# Fitting a nanobody to a helical face of a Trametes DRBM protein

The site on this DRBM domain-containing protein from Trametes posed a mixed chemical problem. Its helices displayed small hydrophobic side chains among aromatic rings and charged groups, so a binder had to cover nonpolar surface while accommodating the polar atoms beside it.

Target sequence: MANNGGTVELNNYLQARGLVPMLSWEDKPDGPRHETRWISQCKIGGEVLGTGTGPKLNVARDAAANEALVVLHARDANPETEDGGDAKTAVPEPATSGLRDSPEDRSTFR

Starting nanobody: QVQLVESGGGLVQAGGSLRLSCAASGFTGDVVVAAWYRQAPGKEREWVAAILISGGVTRYADSVKGRFTISRDNAKNTVYLQMNSLKPEDTAVYYCNVKEEVRPGYYDNYWGQGTQVTVSA

The two are predicted to dock like this:
């Protein structure tokens, strides 16, 4: 069953790169016993990339996954680090126009 | 046809503010991440800030934390970079970057043309 929350997108990201085995979670309940609240840490290779909170575990994990995703995407857009930091690895062309030819071009952005 | 149109650059004195805009159009897939990068003359391009479109989560390079704010306006398909307390070392061409998810976990990157920001002492 697809979950459109942050953990679904994080799993997609990691599966495409063979990195799912590096994913781990640290989850702790927080607050009084009669008030359920969770704090979750999303870890990749032992590094905390995101922290989230919520009234349910899945909500806390989705928030943490969203934080991890923004970190991962920022690192991914630096091409000199993709295969060991080769500085000549493709620098995206900052063309005089912003146009790129996409093989799956579609009509609108939403 | 994908277009990213950047605006808002210019000349400003140290301590001043600028707001950059990146208007996006023509995407057929889901835009998932927008980011700002900058490149000063003779230096490598560096990441400045990013925002996850669906959740609004942001991250910043240490050099700009507390001074710059990335945001989005979904109705206008526009991403902003509010730059406050500008310093001469912020002088650079600023580029908008947008990631489009084309298959689960696979992304195409698009870049704007760049807008010059010059901060004078």
């Amino acid at each position: 069953m697809a979950n459109n929350g942050g953990t679904v997108e994080l799993n997609n990201y990691l599966q495409a790169r063979g990195l799912v085995p590096m994913l781990s979670w640290e989850d702790k309940p927080d607050g009084p016993r009669h008030e359920t609240r969770w704090i979750s840490q999303c870890k990749i290779g032992g590094e905390v990339l995101g922290t989230g909170t919520g009234p349910k575990l899945n909500v806390a994990r989705d928030a943490a996954a969203n934080e991890a995703l923004v970190v991962l995407h920022a690192r991914d857009a630096n091409p000199e680090t993709e295969d060991g930091g080769d500085a000549k690895t493709a620098v995206p062309e900052p063309a005089t126009s912003g146009l790129r030819d996409s093989p799956e071009d579609r009509s609108t952005f939403r | 046809q994908v277009q990213l149109v950047e605006s808002g650059g210019g000349l400003v004195q140290a301590g001043g503010s600028l707001r950059l805009s990146c208007a996006a159009s023509g995407f057929t897939g889901d835009v998932v991440v927008a980011a700002w990068y900058r490149q000063a003359p003779g230096k490598e391009r560096e990441w400045v800030a990013a925002i996850l479109i669906s959740g609004g989560v942001t991250r910043y390079a240490d050099s700009v934390k507390g001074r710059f704010t990335i945001s989005r306006d979904n109705a206008k398909n526009t991403v902003y970079l509010q730059m406050n307390s500008l310093k001469p070392e912020d002088t650079a061409v600023y580029y908008c970057n947008v990631k489009e998810e084309v298959r689960p976990g696979y992304y195409d990157n698009y870049w704007g043309q760049g807008t010059q920001v010059t901060v004078s002492a």

All structures and binding effects came from a prediction model, and none was measured. Numbering is sequential along each chain and follows no antibody scheme. The starting nanobody served as the first lead.

## 1. p.Tyr107Arg

Binder Tyr107, in CDR3, lay against target Tyr13 and His73. The verdict on arginine was a predicted loss. The nanobody docked differently, with Arg107 hydrogen-bonding to the target backbone at Val20, Pro21 and Leu23. A flexible cation probably could not replace the ring's packing.

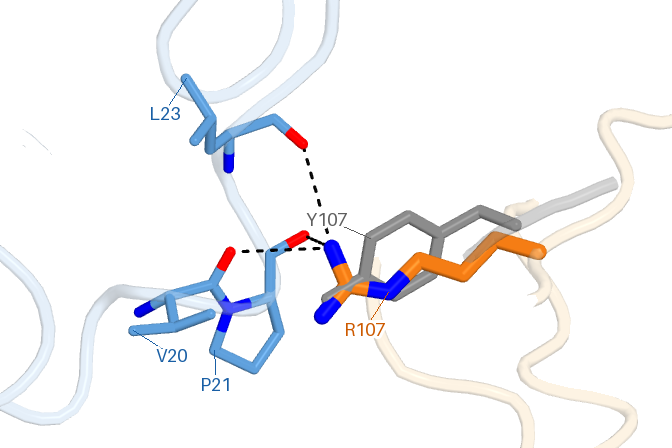
The p.Tyr107Arg edit, with the old binder overlaid on the new pose, shows the old side chain in gray, the new in orange and target Val20, Pro21 and Leu23 in blue. Each close-up shows one of several predicted models, with close polar atoms joined by dashes; a bond that most other predictions lack is treated as absent in the text.

## 2. p.Tyr107Phe

This edit removed only the hydroxyl from the ring touching target Tyr13 and His73. The interface was predicted to become much weaker. No reliable pose emerged. The hydroxyl apparently mattered, although the original packing contacts did not reveal why.

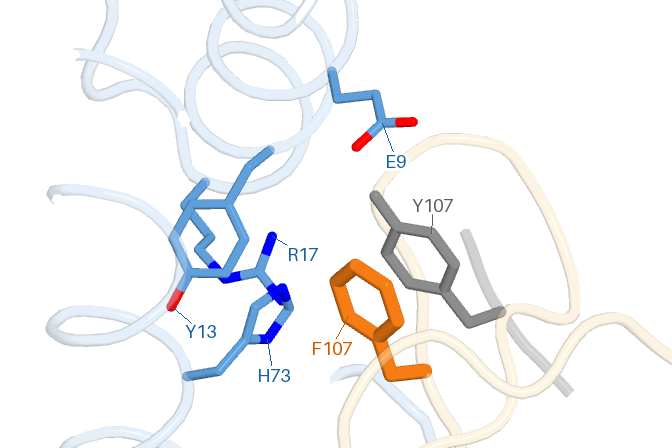
The p.Tyr107Phe edit is shown with target Glu9, Tyr13, Arg17 and His73.

## 3. p.Lys99Gln

Binder Lys99, in CDR3, packed against and hydrogen-bonded to target His73, and formed a salt bridge with target Asp76. Glutamine was flagged for a predicted affinity loss. It kept the histidine contacts but lost the bridge, suggesting that charge mattered. The pose also shifted, separating binder Trp47 from target Ala74 and binder Arg59 from target Glu67.

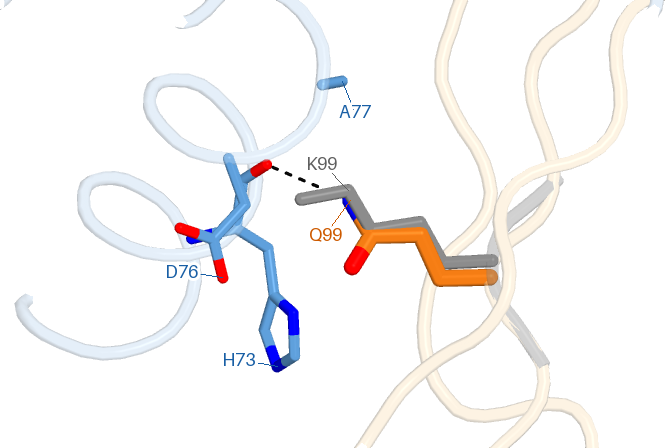
The p.Lys99Gln edit is shown with target His73, Asp76 and Ala77.

## 4. p.Tyr106Gln

Binder Tyr106, in CDR3, rested on target Ala16. The calculations indicated that glutamine was roughly neutral toward complex formation, and it was not kept. In a shifted pose it only grazed Ala16, so the ring's packing had probably contributed little.

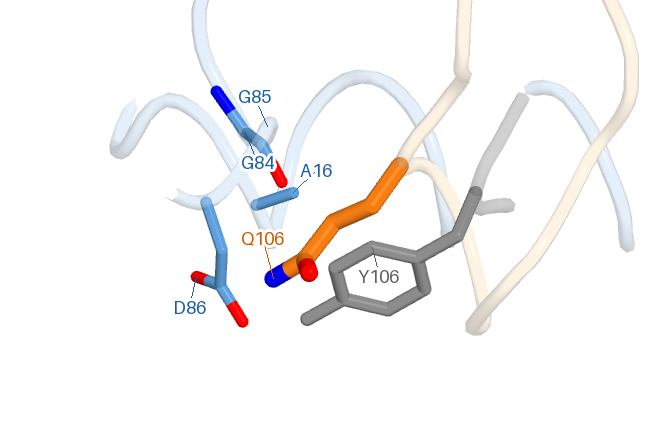
The p.Tyr106Gln edit appears with target Ala16, Gly84, Gly85 and Asp86.

## 5. p.Ala50Phe

Binder Ala50, in CDR2, just brushed target Val70. In the model, phenylalanine appeared to compromise binding severely. No convincing complex formed, perhaps because a space that held a methyl group could not take a ring.

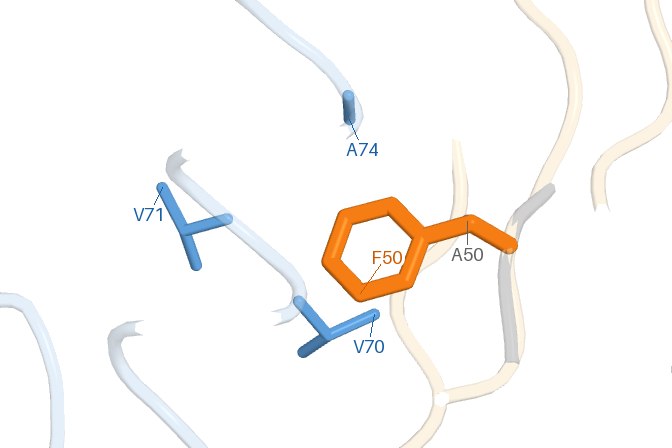
The p.Ala50Phe variant is overlaid on the earlier pose, with target Val70, Val71 and Ala74.

## 6. p.Tyr106Trp

This edit enlarged the CDR3 ring lying on target Ala16. With tryptophan in place, the target was predicted to be engaged far worse than by the current lead. The nanobody could not be placed with confidence. Since glutamine had been tolerated, excess bulk was a plausible cause.

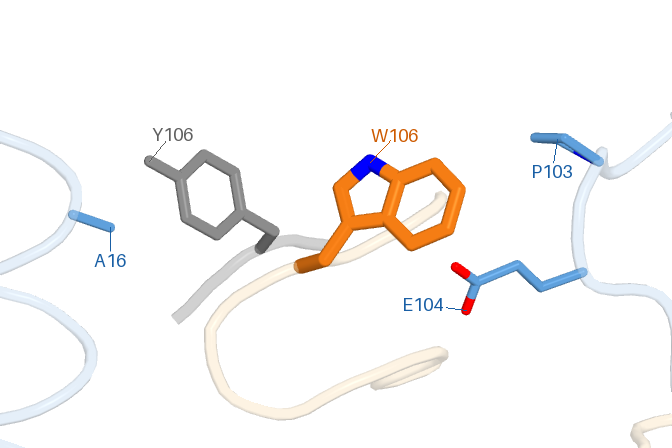
The p.Tyr106Trp variant is overlaid on the earlier pose, with target Ala16, Pro103 and Glu104.

## 7. p.Lys99Asn

A short, neutral amide replaced the binder lysine that reached target His73 and Asp76. The computed verdict was a large loss. No dependable pose remained. Asparagine lacked the charge and may also have been too short for the hydrogen bonds that glutamine had preserved.

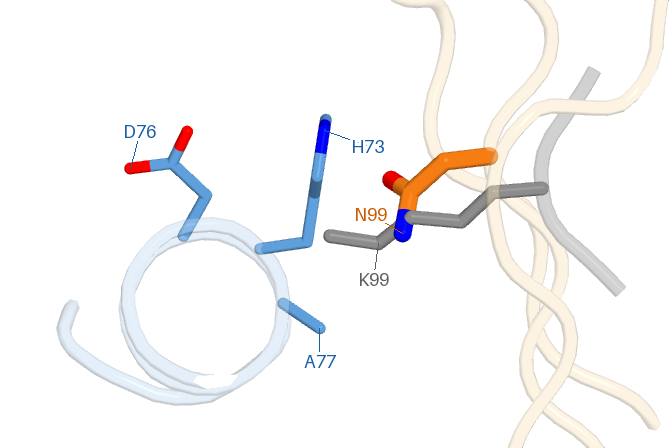
The p.Lys99Asn edit appears with target His73, Asp76 and Ala77.

## 8. p.Leu52Trp

Binder Leu52, in CDR2, sat against the target helix at Asn66 and Leu69. With tryptophan, the modelled interface became far weaker. The docking was uncertain, but the rigid indole was probably too large to lie where leucine had.

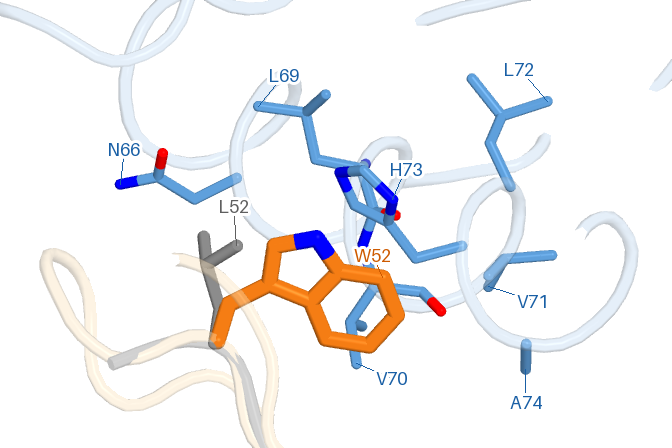
The p.Leu52Trp variant is superposed on the earlier pose, with target Asn66 and Leu69 through Ala74.

## 9. p.Glu101Trp

Binder Glu101, in CDR3, lay near the like charge of target Glu9. Tryptophan was flagged for a large predicted drop in affinity. It yielded no trustworthy pose. Any relief from repulsion was presumably outweighed by placing a bulky ring in polar surroundings.

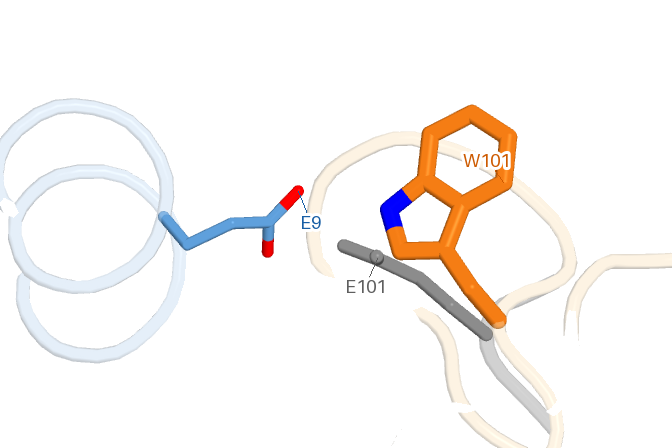
The p.Glu101Trp variant is superposed on the earlier pose, with target Glu9.

## 10. p.Gly105Leu

Binder Gly105, in CDR3, hydrogen-bonded through its backbone to target Arg17. By calculation, leucine left complex formation about as favorable as before, and it was not retained. The nanobody took a different pose, with Leu105 skimming target Val20, so the tie did not establish that leucine fitted the original arrangement.

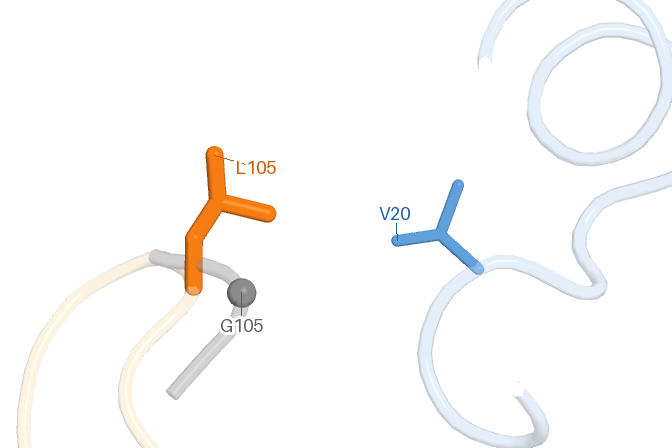
The p.Gly105Leu edit is shown with target Val20, the old binder overlaid on the new pose.

## 11. p.Lys99Ala

This edit cut the binder side chain contacting target His73 and Asp76 back to a methyl group. In the prediction, it appeared to compromise binding. The nanobody docked differently and Ala99 scarcely reached His73, again implicating the missing salt bridge. The contacts did not explain why alanine suffered less than asparagine.

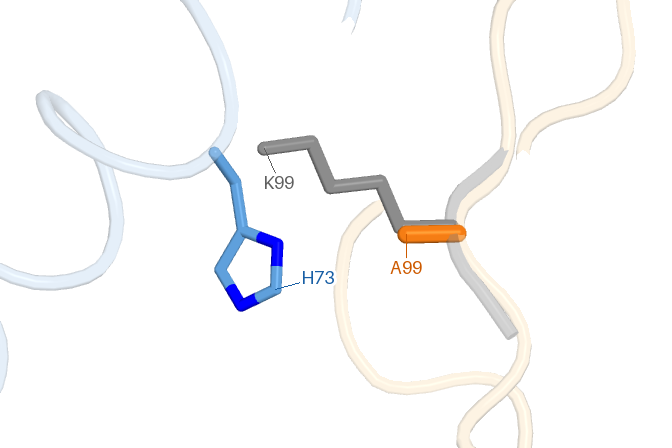
The p.Lys99Ala edit is shown with target His73, the old binder overlaid on the new pose.

## 12. p.Lys99Arg

Arginine replaced the same lysine facing target His73 and Asp76. The target was predicted to be engaged better than by the current lead, and this variant took its place.

Arg99 kept a hydrogen bond and packing with His73, and both bridged to and packed against Asp76, despite lying near the like charge of target Arg17. As the pose shifted, binder Arg45 gained hydrogen bonds to target Asn78 and binder Asn109 met target Ala77, while binder Leu52 left target Leu69. The longer, broader cation probably preserved the charge pairing while letting the interface spread.

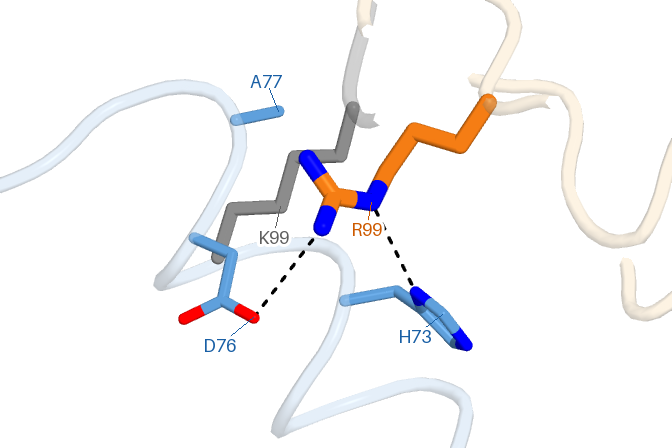
The p.Lys99Arg edit is shown with target His73, Asp76 and Ala77.

## 13. p.Arg99Leu

Leucine replaced the newly installed arginine, which contacted target His73 and Asp76. The verdict was a large predicted loss. No credible pose was found, plausibly because a hydrocarbon side chain could supply neither the hydrogen bond nor the salt bridge.

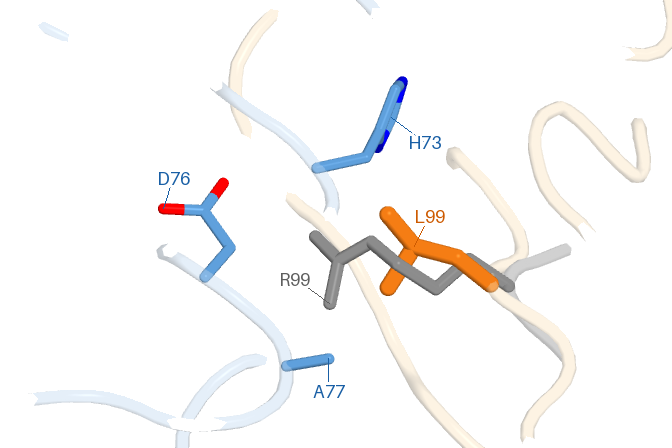
The p.Arg99Leu variant is overlaid on the earlier pose, with target His73, Asp76 and Ala77.

## 14. p.Glu101Arg

This edit reversed the binder's charge next to target Glu9. The computed interface became neither appreciably stronger nor weaker, so the current lead stood. In a shifted pose, Arg101 formed a salt bridge with Glu9 and hydrogen-bonded to the backbone of target Asn4, while binder Trp111 met target Asn78. The cost of desolvating and ordering the arginine may have offset these contacts.

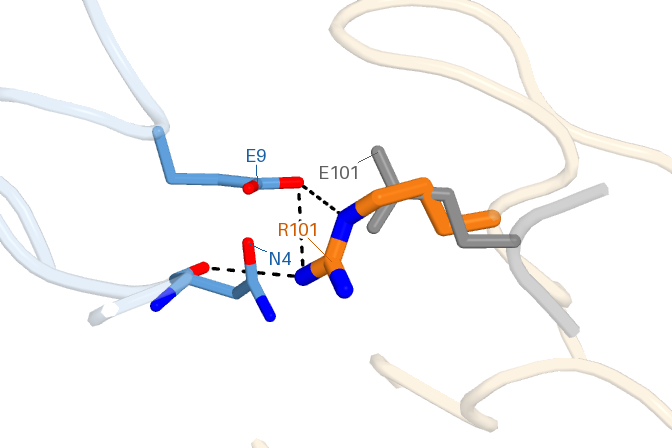
The p.Glu101Arg edit appears with target Asn4 and Glu9.

## 15. p.Tyr107Ser

Serine offered a hydroxyl without the binder ring that leaned on target Tyr13 and His73. It was flagged for a severe predicted affinity loss. The model could not settle on a pose. Together with phenylalanine, this suggested that neither ring nor hydroxyl sufficed alone.

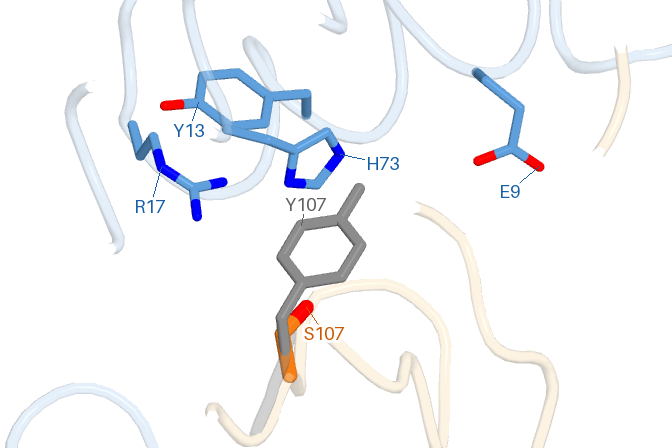
The p.Tyr107Ser variant is overlaid on the earlier pose, with target Glu9, Tyr13, Arg17 and His73.

## 16. p.Ser54Gly

In the current lead, binder Ser54 of CDR2 touched target Asn4. The calculations put glycine at about neutral for complex formation, and it was not carried forward. The pose shifted and Gly54 made no consistent contact, implying that this touch near the target's amino terminus was dispensable.

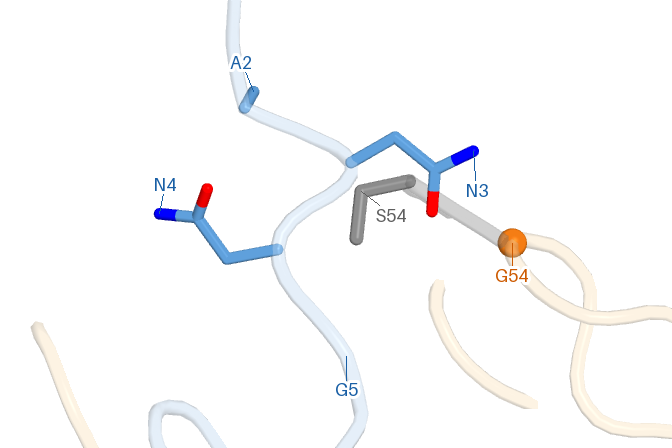
The p.Ser54Gly edit appears with target Ala2, Asn3, Asn4 and Gly5.

## 17. p.Val57Thr

Binder Val57, in CDR2, lay against target Asn66, Glu67 and Val70. In the model, threonine appeared to boost binding, and this variant became the current lead.

Thr57 kept Asn66 and Glu67 but released Val70. With the pose shifted, binder Leu52 regained target Leu69, binder Arg59 hydrogen-bonded to the backbone of target Glu67, and binder Glu101 no longer sat close to target Glu9. Threonine resembles valine in shape and may have suited the polar neighbors better. It showed no hydrogen bond of its own to the target, however, so the benefit may have been indirect.

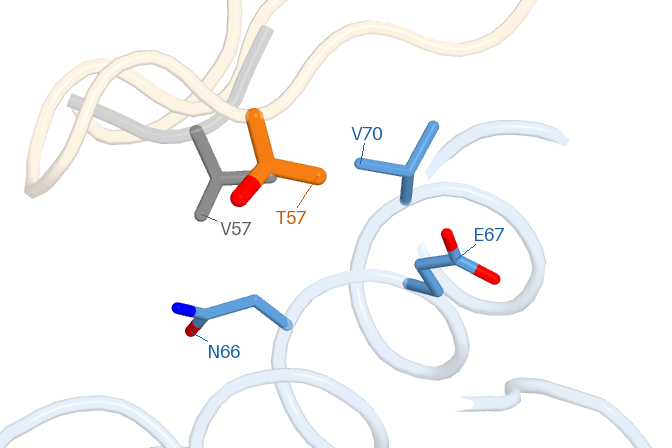
The p.Val57Thr edit is shown with target Asn66, Glu67 and Val70.

## What the target wants from a binder

The best design was p.Val57Thr/p.Lys99Arg. It was predicted to bind far better than the starting nanobody, with moderate confidence in the modelled interface.

Final sequence: QVQLVESGGGLVQAGGSLRLSCAASGFTGDVVVAAWYRQAPGKEREWVAAILISGGTTRYADSVKGRFTISRDNAKNTVYLQMNSLKPEDTAVYYCNVREEVRPGYYDNYWGQGTQVTVSA

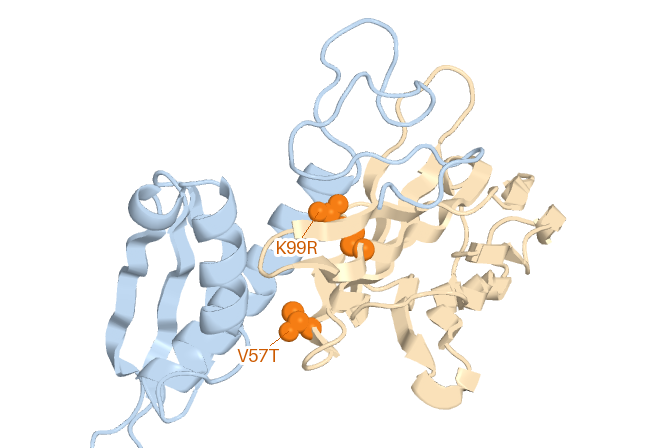
The whole final complex shows the target in pale blue and the binder in pale orange, with the p.Val57Thr/p.Lys99Arg side chains as orange spheres.

The predictions favored a long cation at binder position 99, preferably arginine, to engage target His73 and Asp76, and a complete tyrosine at 107 against target Tyr13 and His73. In CDR2 they favored compact residues, namely Ala50, Leu52 and Thr57, along the target helix from Asn66 to Val70. Binder Arg59 paired with target Glu67, and framework Tyr37, Arg45, Trp47 and Trp111 covered target Ala74, Ala77 and Asn78, although none of these binder positions was edited.

Binder positions 54, 101, 105 and 106 each tolerated a substitution without predicted gain, even when it added a salt bridge. The predictions argued against neutral residues at 99, replacing the tyrosine at 107, phenylalanine at 50, and tryptophan at 52, 101 or 106.